The target is a YlxR domain-containing protein from Actinomycetes.

Target sequence: MAQREGAGIRTRSTGVRGGTHEPIRTCIGCRTRTWASDLLRVVAEDGSRTVPDPRRRRPGRGAWLHPDTACLRSAERRRAFSRALRVQGQLDSTTVQAYVEQVAHEQADARVSRARQLKEAGRPVMNQP

Starting binder: DDYDIKSIEKFIEDIKYFGKDLNDIKSELEKGNGAKAKDSLEFLYYIILDVLKDMEKLIFRIQ

The predicted pose of the binder on its target:
């Protein structure tokens, strides 16, 4: 009986620090490998458009992208979505672009809200009407 | 188990696509387009790494 050597499976892809198997994925924009939790999963729909899959529940082949405009632009210039998703022709990335812009807006709002909370934290918490 | 079987079917499809991509890269090398072939091979390499990660997750999942 031949021995099983899973060396290629267990190397380079281990993210077992912290007691969980956090997957490492490649951003198709900048080609950096990082934690999947830092990336947006993207799938193809109808062979013609990309769809963001932030909860990673959509079936099918996925591509991974930093949810920022630099990586999105790079992926669009290189036609990385269609290459990674194995779809002929150029895919419409408008929906992913809208998602990336929404993430940026929500992050800006959260920073403003956190700054306001820190300013308010200098005062006692009051029961409001 | 049905999820696991479907996952294997997806990997089979991925392997077929990788073969097609390699044939395209081979054709670019035959045409003398080394820079394009290199870029395509590097991209394919990273896609394969992500598929291997999917296989690792399946191995871990199967009891």
């Amino acid at each position: 009986m031949a021995q099983r050597e899973g060396a290629g499976i267990r190397t380079r892809s281990t993210g077992v620090r912290g007691g969980t198997h956090e997957p490492i994925r490649t951003c198709i924009g900048c080609r950096t490998r990082t934690w999947a939790s830092d990336l947006l999963r993207v799938v193809a729909e109808d062979g013609s458009r990309t769809v963001p899959d932030p909860r990673r529940r959509r079936p099918g082949r996925g591509a991974w992208l930093h949810p920022d405009t630099a990586c999105l632009r790079s992926a669009e210039r290189r036609r990385a979505f269609s290459r990674a998703l194995r779809v002929q022709g150029q895919l419409d990335s408008t929906t992913v672009q809208a998602y990336v812009e929404q993430v940026a807006h929500e992050q800006a709002d959260a920073r403003v809200s956190r700054a306001r909370q820190l300013k308010e934290a200098g005062r006692p918490v009051m029961n409001q009407p | 188990d049905d999820y696991d079987i479907k996952s294997i079917e997806k990997f089979i499809e991925d392997i077929k696509y990788f073969g097609k991509d390699l044939n395209d890269i081979k054709s670019e090398l035959e045409k003398g387009n080394g820079a394009k072939a290199k870029d395509s091979l590097e991209f394919l390499y990273y896609i394969i790494l992500d598929v291997l990660k999917d296989m690792e997750k399946l191995i871990f999942r199967i009891q």

All structures and binding outcomes here are a computer model's predictions, not laboratory measurements.

## Round 1: Lys53

With the substitution p.Lys53Thr, the binder scores far above the starting design. Lys53, in its second helix, lies against target Pro23 and Arg25. Threonine keeps both contacts, adds target Ser13 and removes a positive charge beside Arg25, probably easing repulsion. This variant becomes the template, the design on which further substitutions are made.

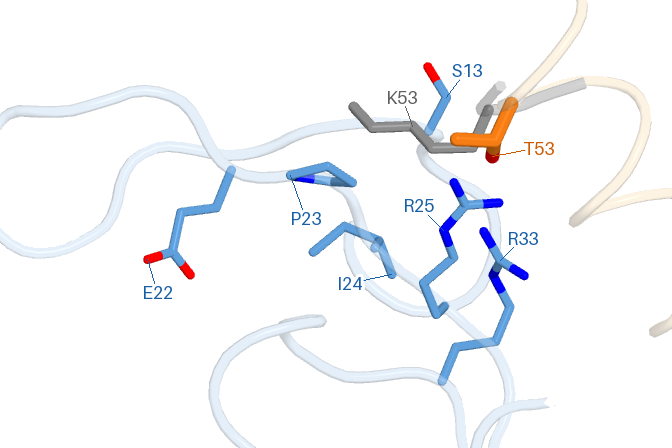
The p.Lys53Thr site, with the old side chain gray, the new one orange and target residues, including Ser13, Pro23 and Arg25, blue. Dashes in these pictures mark polar contacts in a single prediction; the text goes by what most predictions agree on, which may be fewer bonds.

## Round 2: Glu13

The p.Glu13Trp variant is predicted to bind much worse than the template. Glu13, in the first helix, forms a salt bridge with target Arg61, which tryptophan only grazes. A bridge from binder Asp39 to target Arg78 also disappears. Bulk seems a poor replacement for charge, and Glu13 stays.

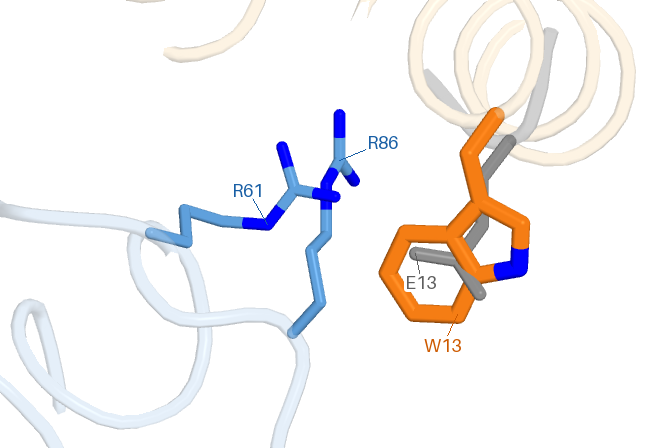
Substitution p.Glu13Trp beside target Arg61 and Arg86.

## Round 3: Asp54 and Glu56

Together, p.Asp54Glu + p.Glu56Gln score below the template. Glu54 preserves the salt bridge to target Arg25, but Gln56 loses the hydrogen bond to target Ser13, and binder Asp39 loses its bridge to target Arg78. Neither substitution can be blamed individually, and neither is kept.

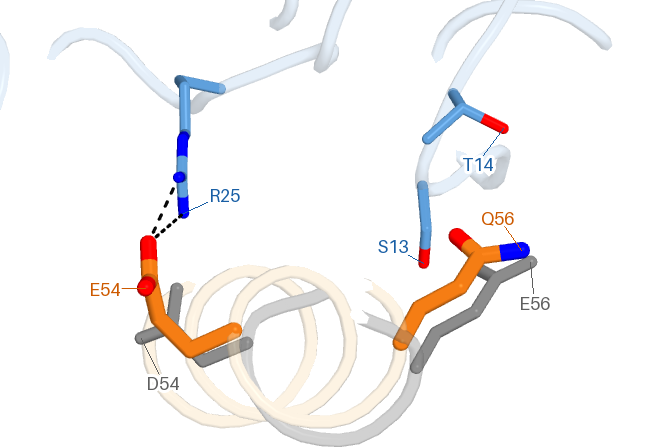
Substitutions p.Asp54Glu + p.Glu56Gln with target Ser13, Thr14 and Arg25.

## Round 4: Phe43

Introducing p.Phe43Glu worsens predicted binding. The phenylalanine ring rests against target Arg31, Ala80 and Arg83, whereas glutamate forms salt bridges with Arg31, Arg78 and Arg83. Despite some new contacts elsewhere, binder Asp21 and Asp39 lose bridges to target Arg86 and Arg78, respectively. The added charge pairs apparently cannot repay these losses and the missing ring, so Phe43 remains.

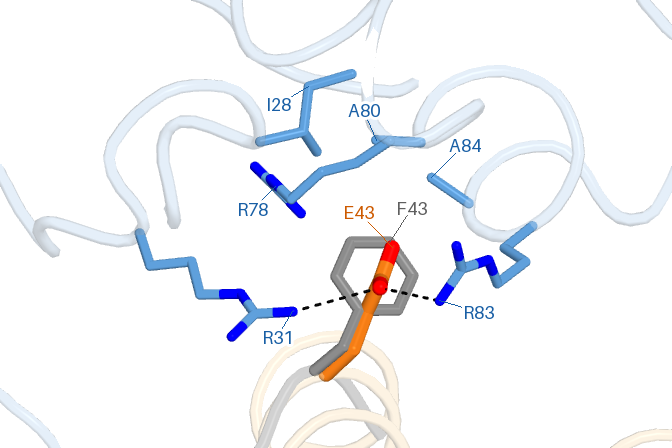
Substitution p.Phe43Glu among target Arg31, Arg78, Ala80 and Arg83.

## Round 5: Asp14 and Thr53

The pair p.Asp14Trp + p.Thr53Trp scores far below the template and is dropped. Trp14 touches target Arg61 without the former salt bridge. Position 53 shifts from target Ser13, Pro23 and Arg25 to Glu22, Pro23 and Ile24, while binder Asp50 and Glu56 lose hydrogen bonds. Either tryptophan, or both, could be responsible.

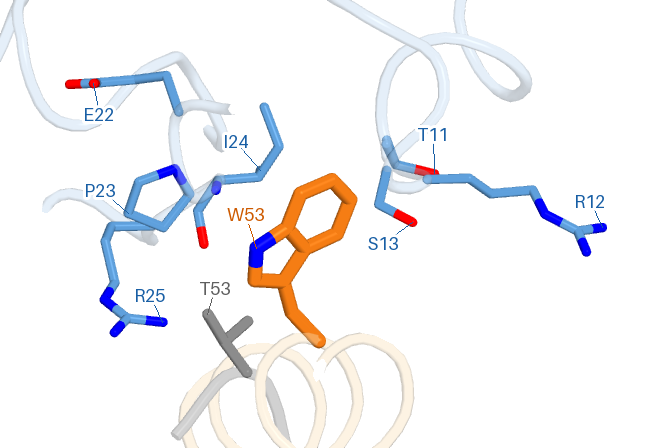
Substitution p.Thr53Trp near target Ser13, Glu22, Pro23, Ile24 and Arg25.

## Round 6: Tyr17

A binder carrying p.Tyr17Asp is predicted to bind worse. Tyr17 leans on target Arg86; aspartate keeps that contact and forms salt bridges with Arg61 and Arg86. However, binder Glu13 loses its own bridge to Arg61, suggesting that neighboring acids compete for one partner. The template keeps tyrosine.

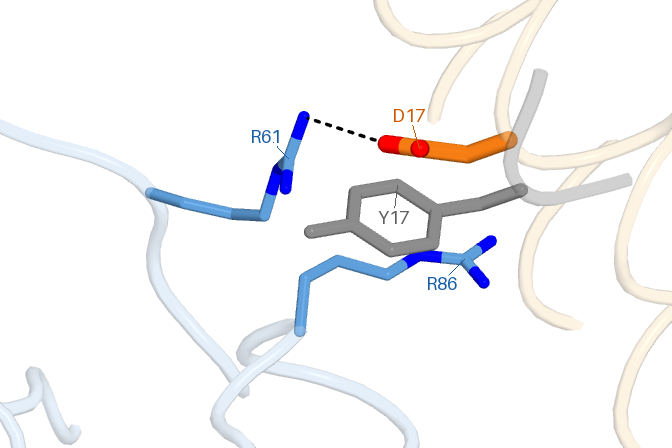
Substitution p.Tyr17Asp with target Arg61 and Arg86.

## Round 7: Asp50

The substitution p.Asp50Trp scores below the template. Asp50 hydrogen-bonds with target Arg25 and Thr26, including the Thr26 backbone, and pairs with Arg33. With tryptophan, the binder docks differently, placing this residue against target Ile28 through Arg31 and Arg78. The small acid probably helps fix the binder's position, and it is retained.

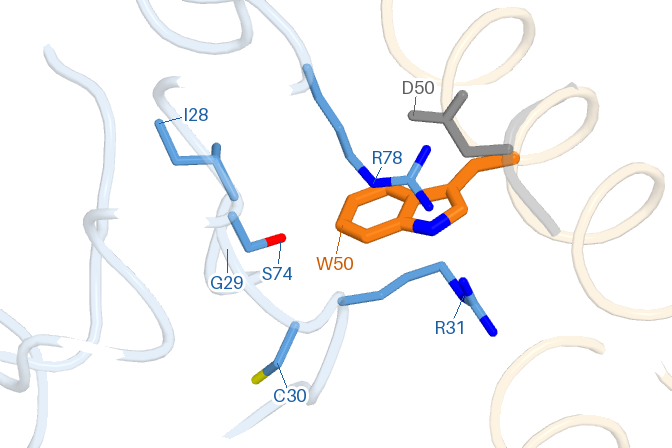
Substitution p.Asp50Trp near target Ile28 through Arg31 and Arg78, with the old binder superimposed on the new pose.

## Round 8: Asp14

On its own, p.Asp14Trp is predicted to bind far worse and is discarded. The ring contacts target Arg61 and Arg86 but cannot reproduce the salt bridge to Arg61. This substitution could account for round 5 by itself, leaving the effect of Trp53 unknown.

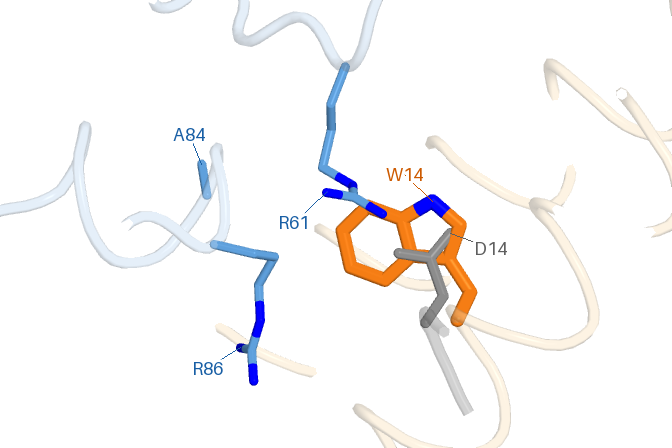
Substitution p.Asp14Trp beside target Arg61, Ala84 and Arg86.

## Round 9: Asp14

With p.Asp14Gln, the design scores below the template. The neutral amide exchanges the salt bridge to target Arg61 for a hydrogen bond to Arg86, and binder Asp39 no longer pairs with target Arg78. Polarity alone seems insufficient, so aspartate stays.

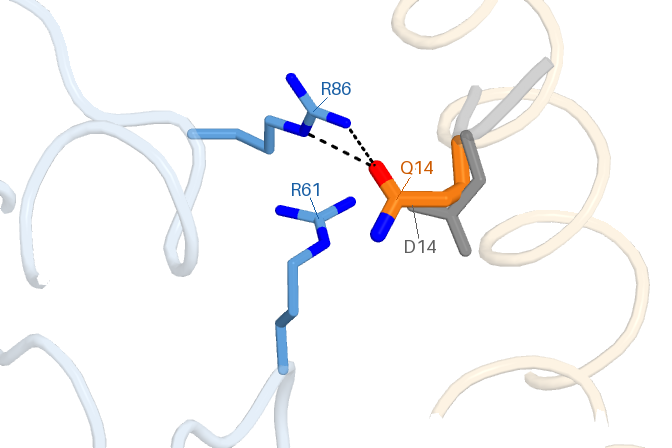
Substitution p.Asp14Gln with target Arg61 and Arg86.

## Round 10: Tyr46

The p.Tyr46Gly variant is predicted to bind better and becomes the template. Tyr46 lies across target Thr26, Arg31 and Arg33. Glycine gives up that packing and makes a backbone hydrogen bond with Thr26, while binder Asp39 loses its bridge to target Arg78. Glycine usually destabilizes a helix, but removing the ring here may let the backbone approach the target more closely.

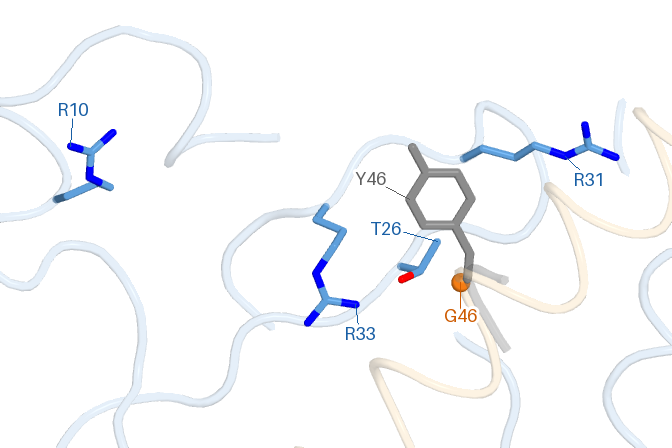
Substitution p.Tyr46Gly facing target Thr26, Arg31 and Arg33.

## Round 11: Asp39

The substitution p.Asp39Tyr scores about level with the template. Aspartate makes a salt bridge and a backbone hydrogen bond with target Arg31; tyrosine instead rests against Arg31 and Arg78. The packing seems to balance the lost polar contacts, and the template is unchanged.

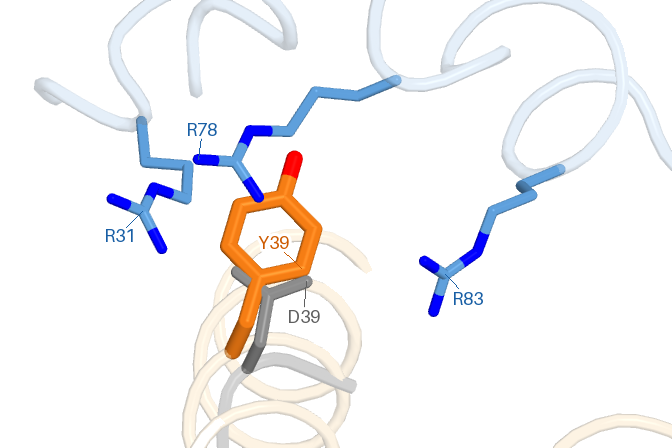
Substitution p.Asp39Tyr near target Arg31, Arg78 and Arg83.

## Round 12: Glu42

Predicted binding is worse with p.Glu42Trp. Tryptophan still touches target Arg31, but glutamate's salt bridge to it is gone, and binder Phe43 loses contact with the same arginine. Charge pairing appears more useful than bulk here, so Glu42 is kept.

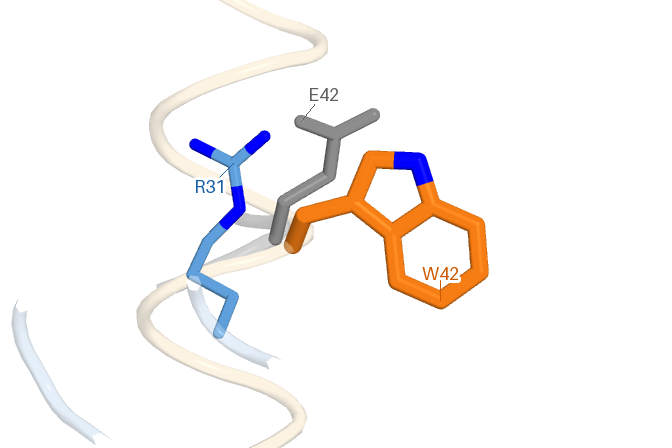
Substitution p.Glu42Trp beside target Arg31.

## Round 13: Phe60

The p.Phe60Trp variant scores much like the template and is not adopted. Neither ring makes a lasting contact with the target, which may explain the indifference. Contacts gained elsewhere by binder Asp50 and Thr53 bring no evident benefit.

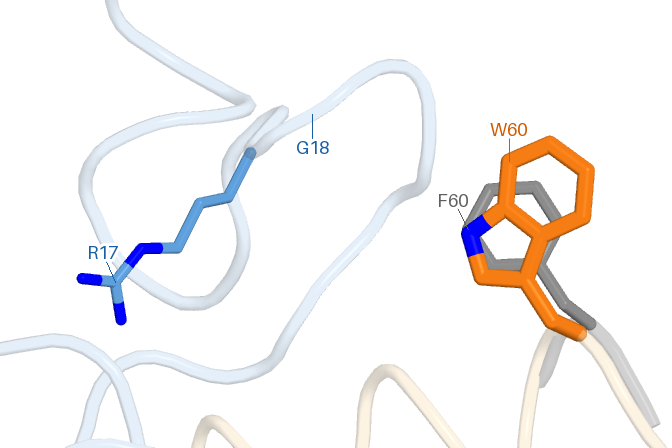
Substitution p.Phe60Trp, shown with target Arg17 and Gly18.

## Round 14: Lys10

The charge reversal p.Lys10Asp is predicted to bind worse. Lysine only brushes target Gly60 and Arg61, whereas aspartate makes a backbone hydrogen bond with Arg61. Binder Asp39 regains its bridge to target Arg78, but binder Glu13 loses its bridge to Arg61. As in round 6, an extra acid may displace an existing one. Lys10 stays.

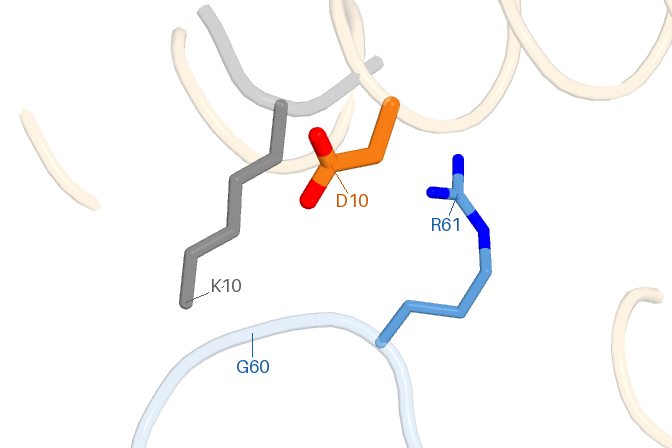
Substitution p.Lys10Asp near target Gly60 and Arg61.

## Round 15: Asp14

The substitution p.Asp14Ala scores far below the template and is set aside. Alanine scarcely reaches target Arg61, and new contacts by binder Thr53 do not compensate. Large, polar and small replacements all lose the salt bridge and all score lower, which points to the negative charge as the important feature.

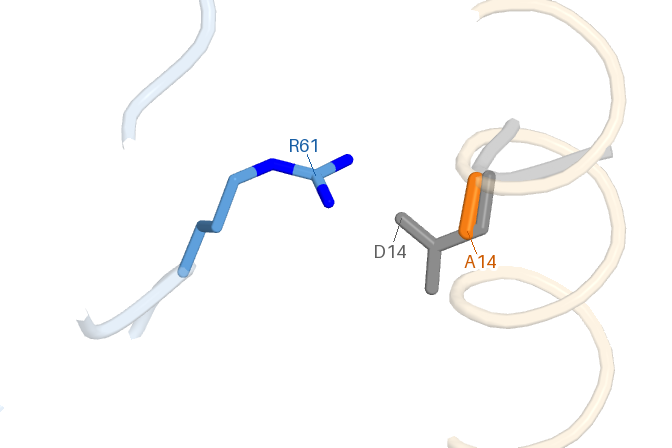
Substitution p.Asp14Ala beside target Arg61.

## Round 16: Asp39 and Lys57

Combined, p.Asp39Tyr + p.Lys57Met score above the template, and both are kept. Tyr39 again trades polar bonds for packing against target Arg31 and Arg78. Met57 only skims target Pro23, but it removes a positive charge near target Arg25. Since p.Asp39Tyr alone makes little difference, relief of that repulsion is the likelier cause, although the two substitutions may cooperate.

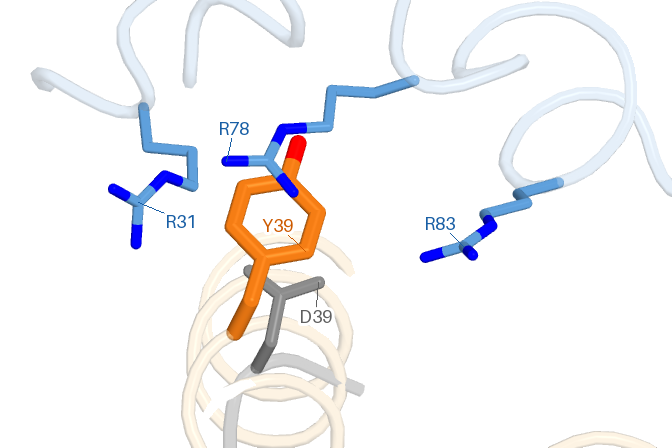
The p.Asp39Tyr site with target Arg31, Arg78 and Arg83.

## What the predictions favor

The best design carries p.Asp39Tyr + p.Tyr46Gly + p.Lys53Thr + p.Lys57Met. It scores far above the start, and its interface is modelled with confidence.

Final binder: DDYDIKSIEKFIEDIKYFGKDLNDIKSELEKGNGAKAKYSLEFLYGIILDVLTDMEMLIFRIQ

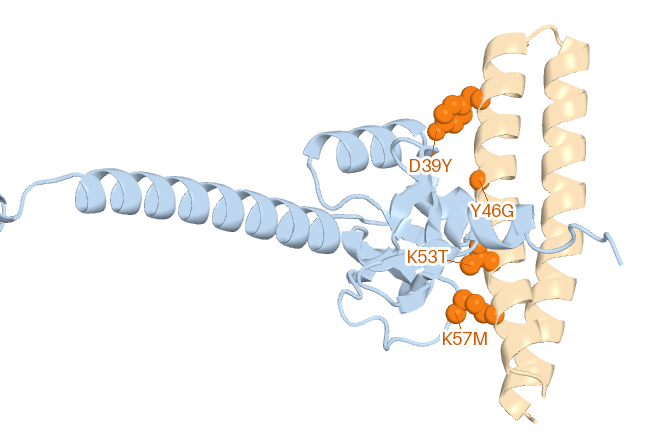
The final complex, with the target pale blue, the binder pale orange and side chains that differ from the start as orange spheres.

Against this arginine-rich surface, the predictions favor acids at particular binder positions. In the first helix, Glu13 and Asp14 pair with target Arg61. In the second, Glu42 pairs with target Arg31, and Asp50 ties together target Arg25, Thr26 and Arg33. Binder Asp21, Asp54 and Glu56 add polar contacts with target Arg86, Arg25 and Ser13, respectively, though their individual worth is untested.

Extra acid is not automatically favored. The binder scores higher with aromatic Tyr17 against target Arg86, and Phe43 against target Ile28, Ala80, Arg83 and Ala84, than with acids in their place. Near target Pro23 through Thr26, the predictions prefer glycine to tyrosine at binder position 46, and uncharged threonine and methionine at 53 and 57. Position 39 tolerates either aspartate or tyrosine. The features to avoid, by these predictions, are lysines beside target Arg25, additional acids crowding target Arg61, and tryptophan in place of an acid that holds a salt bridge.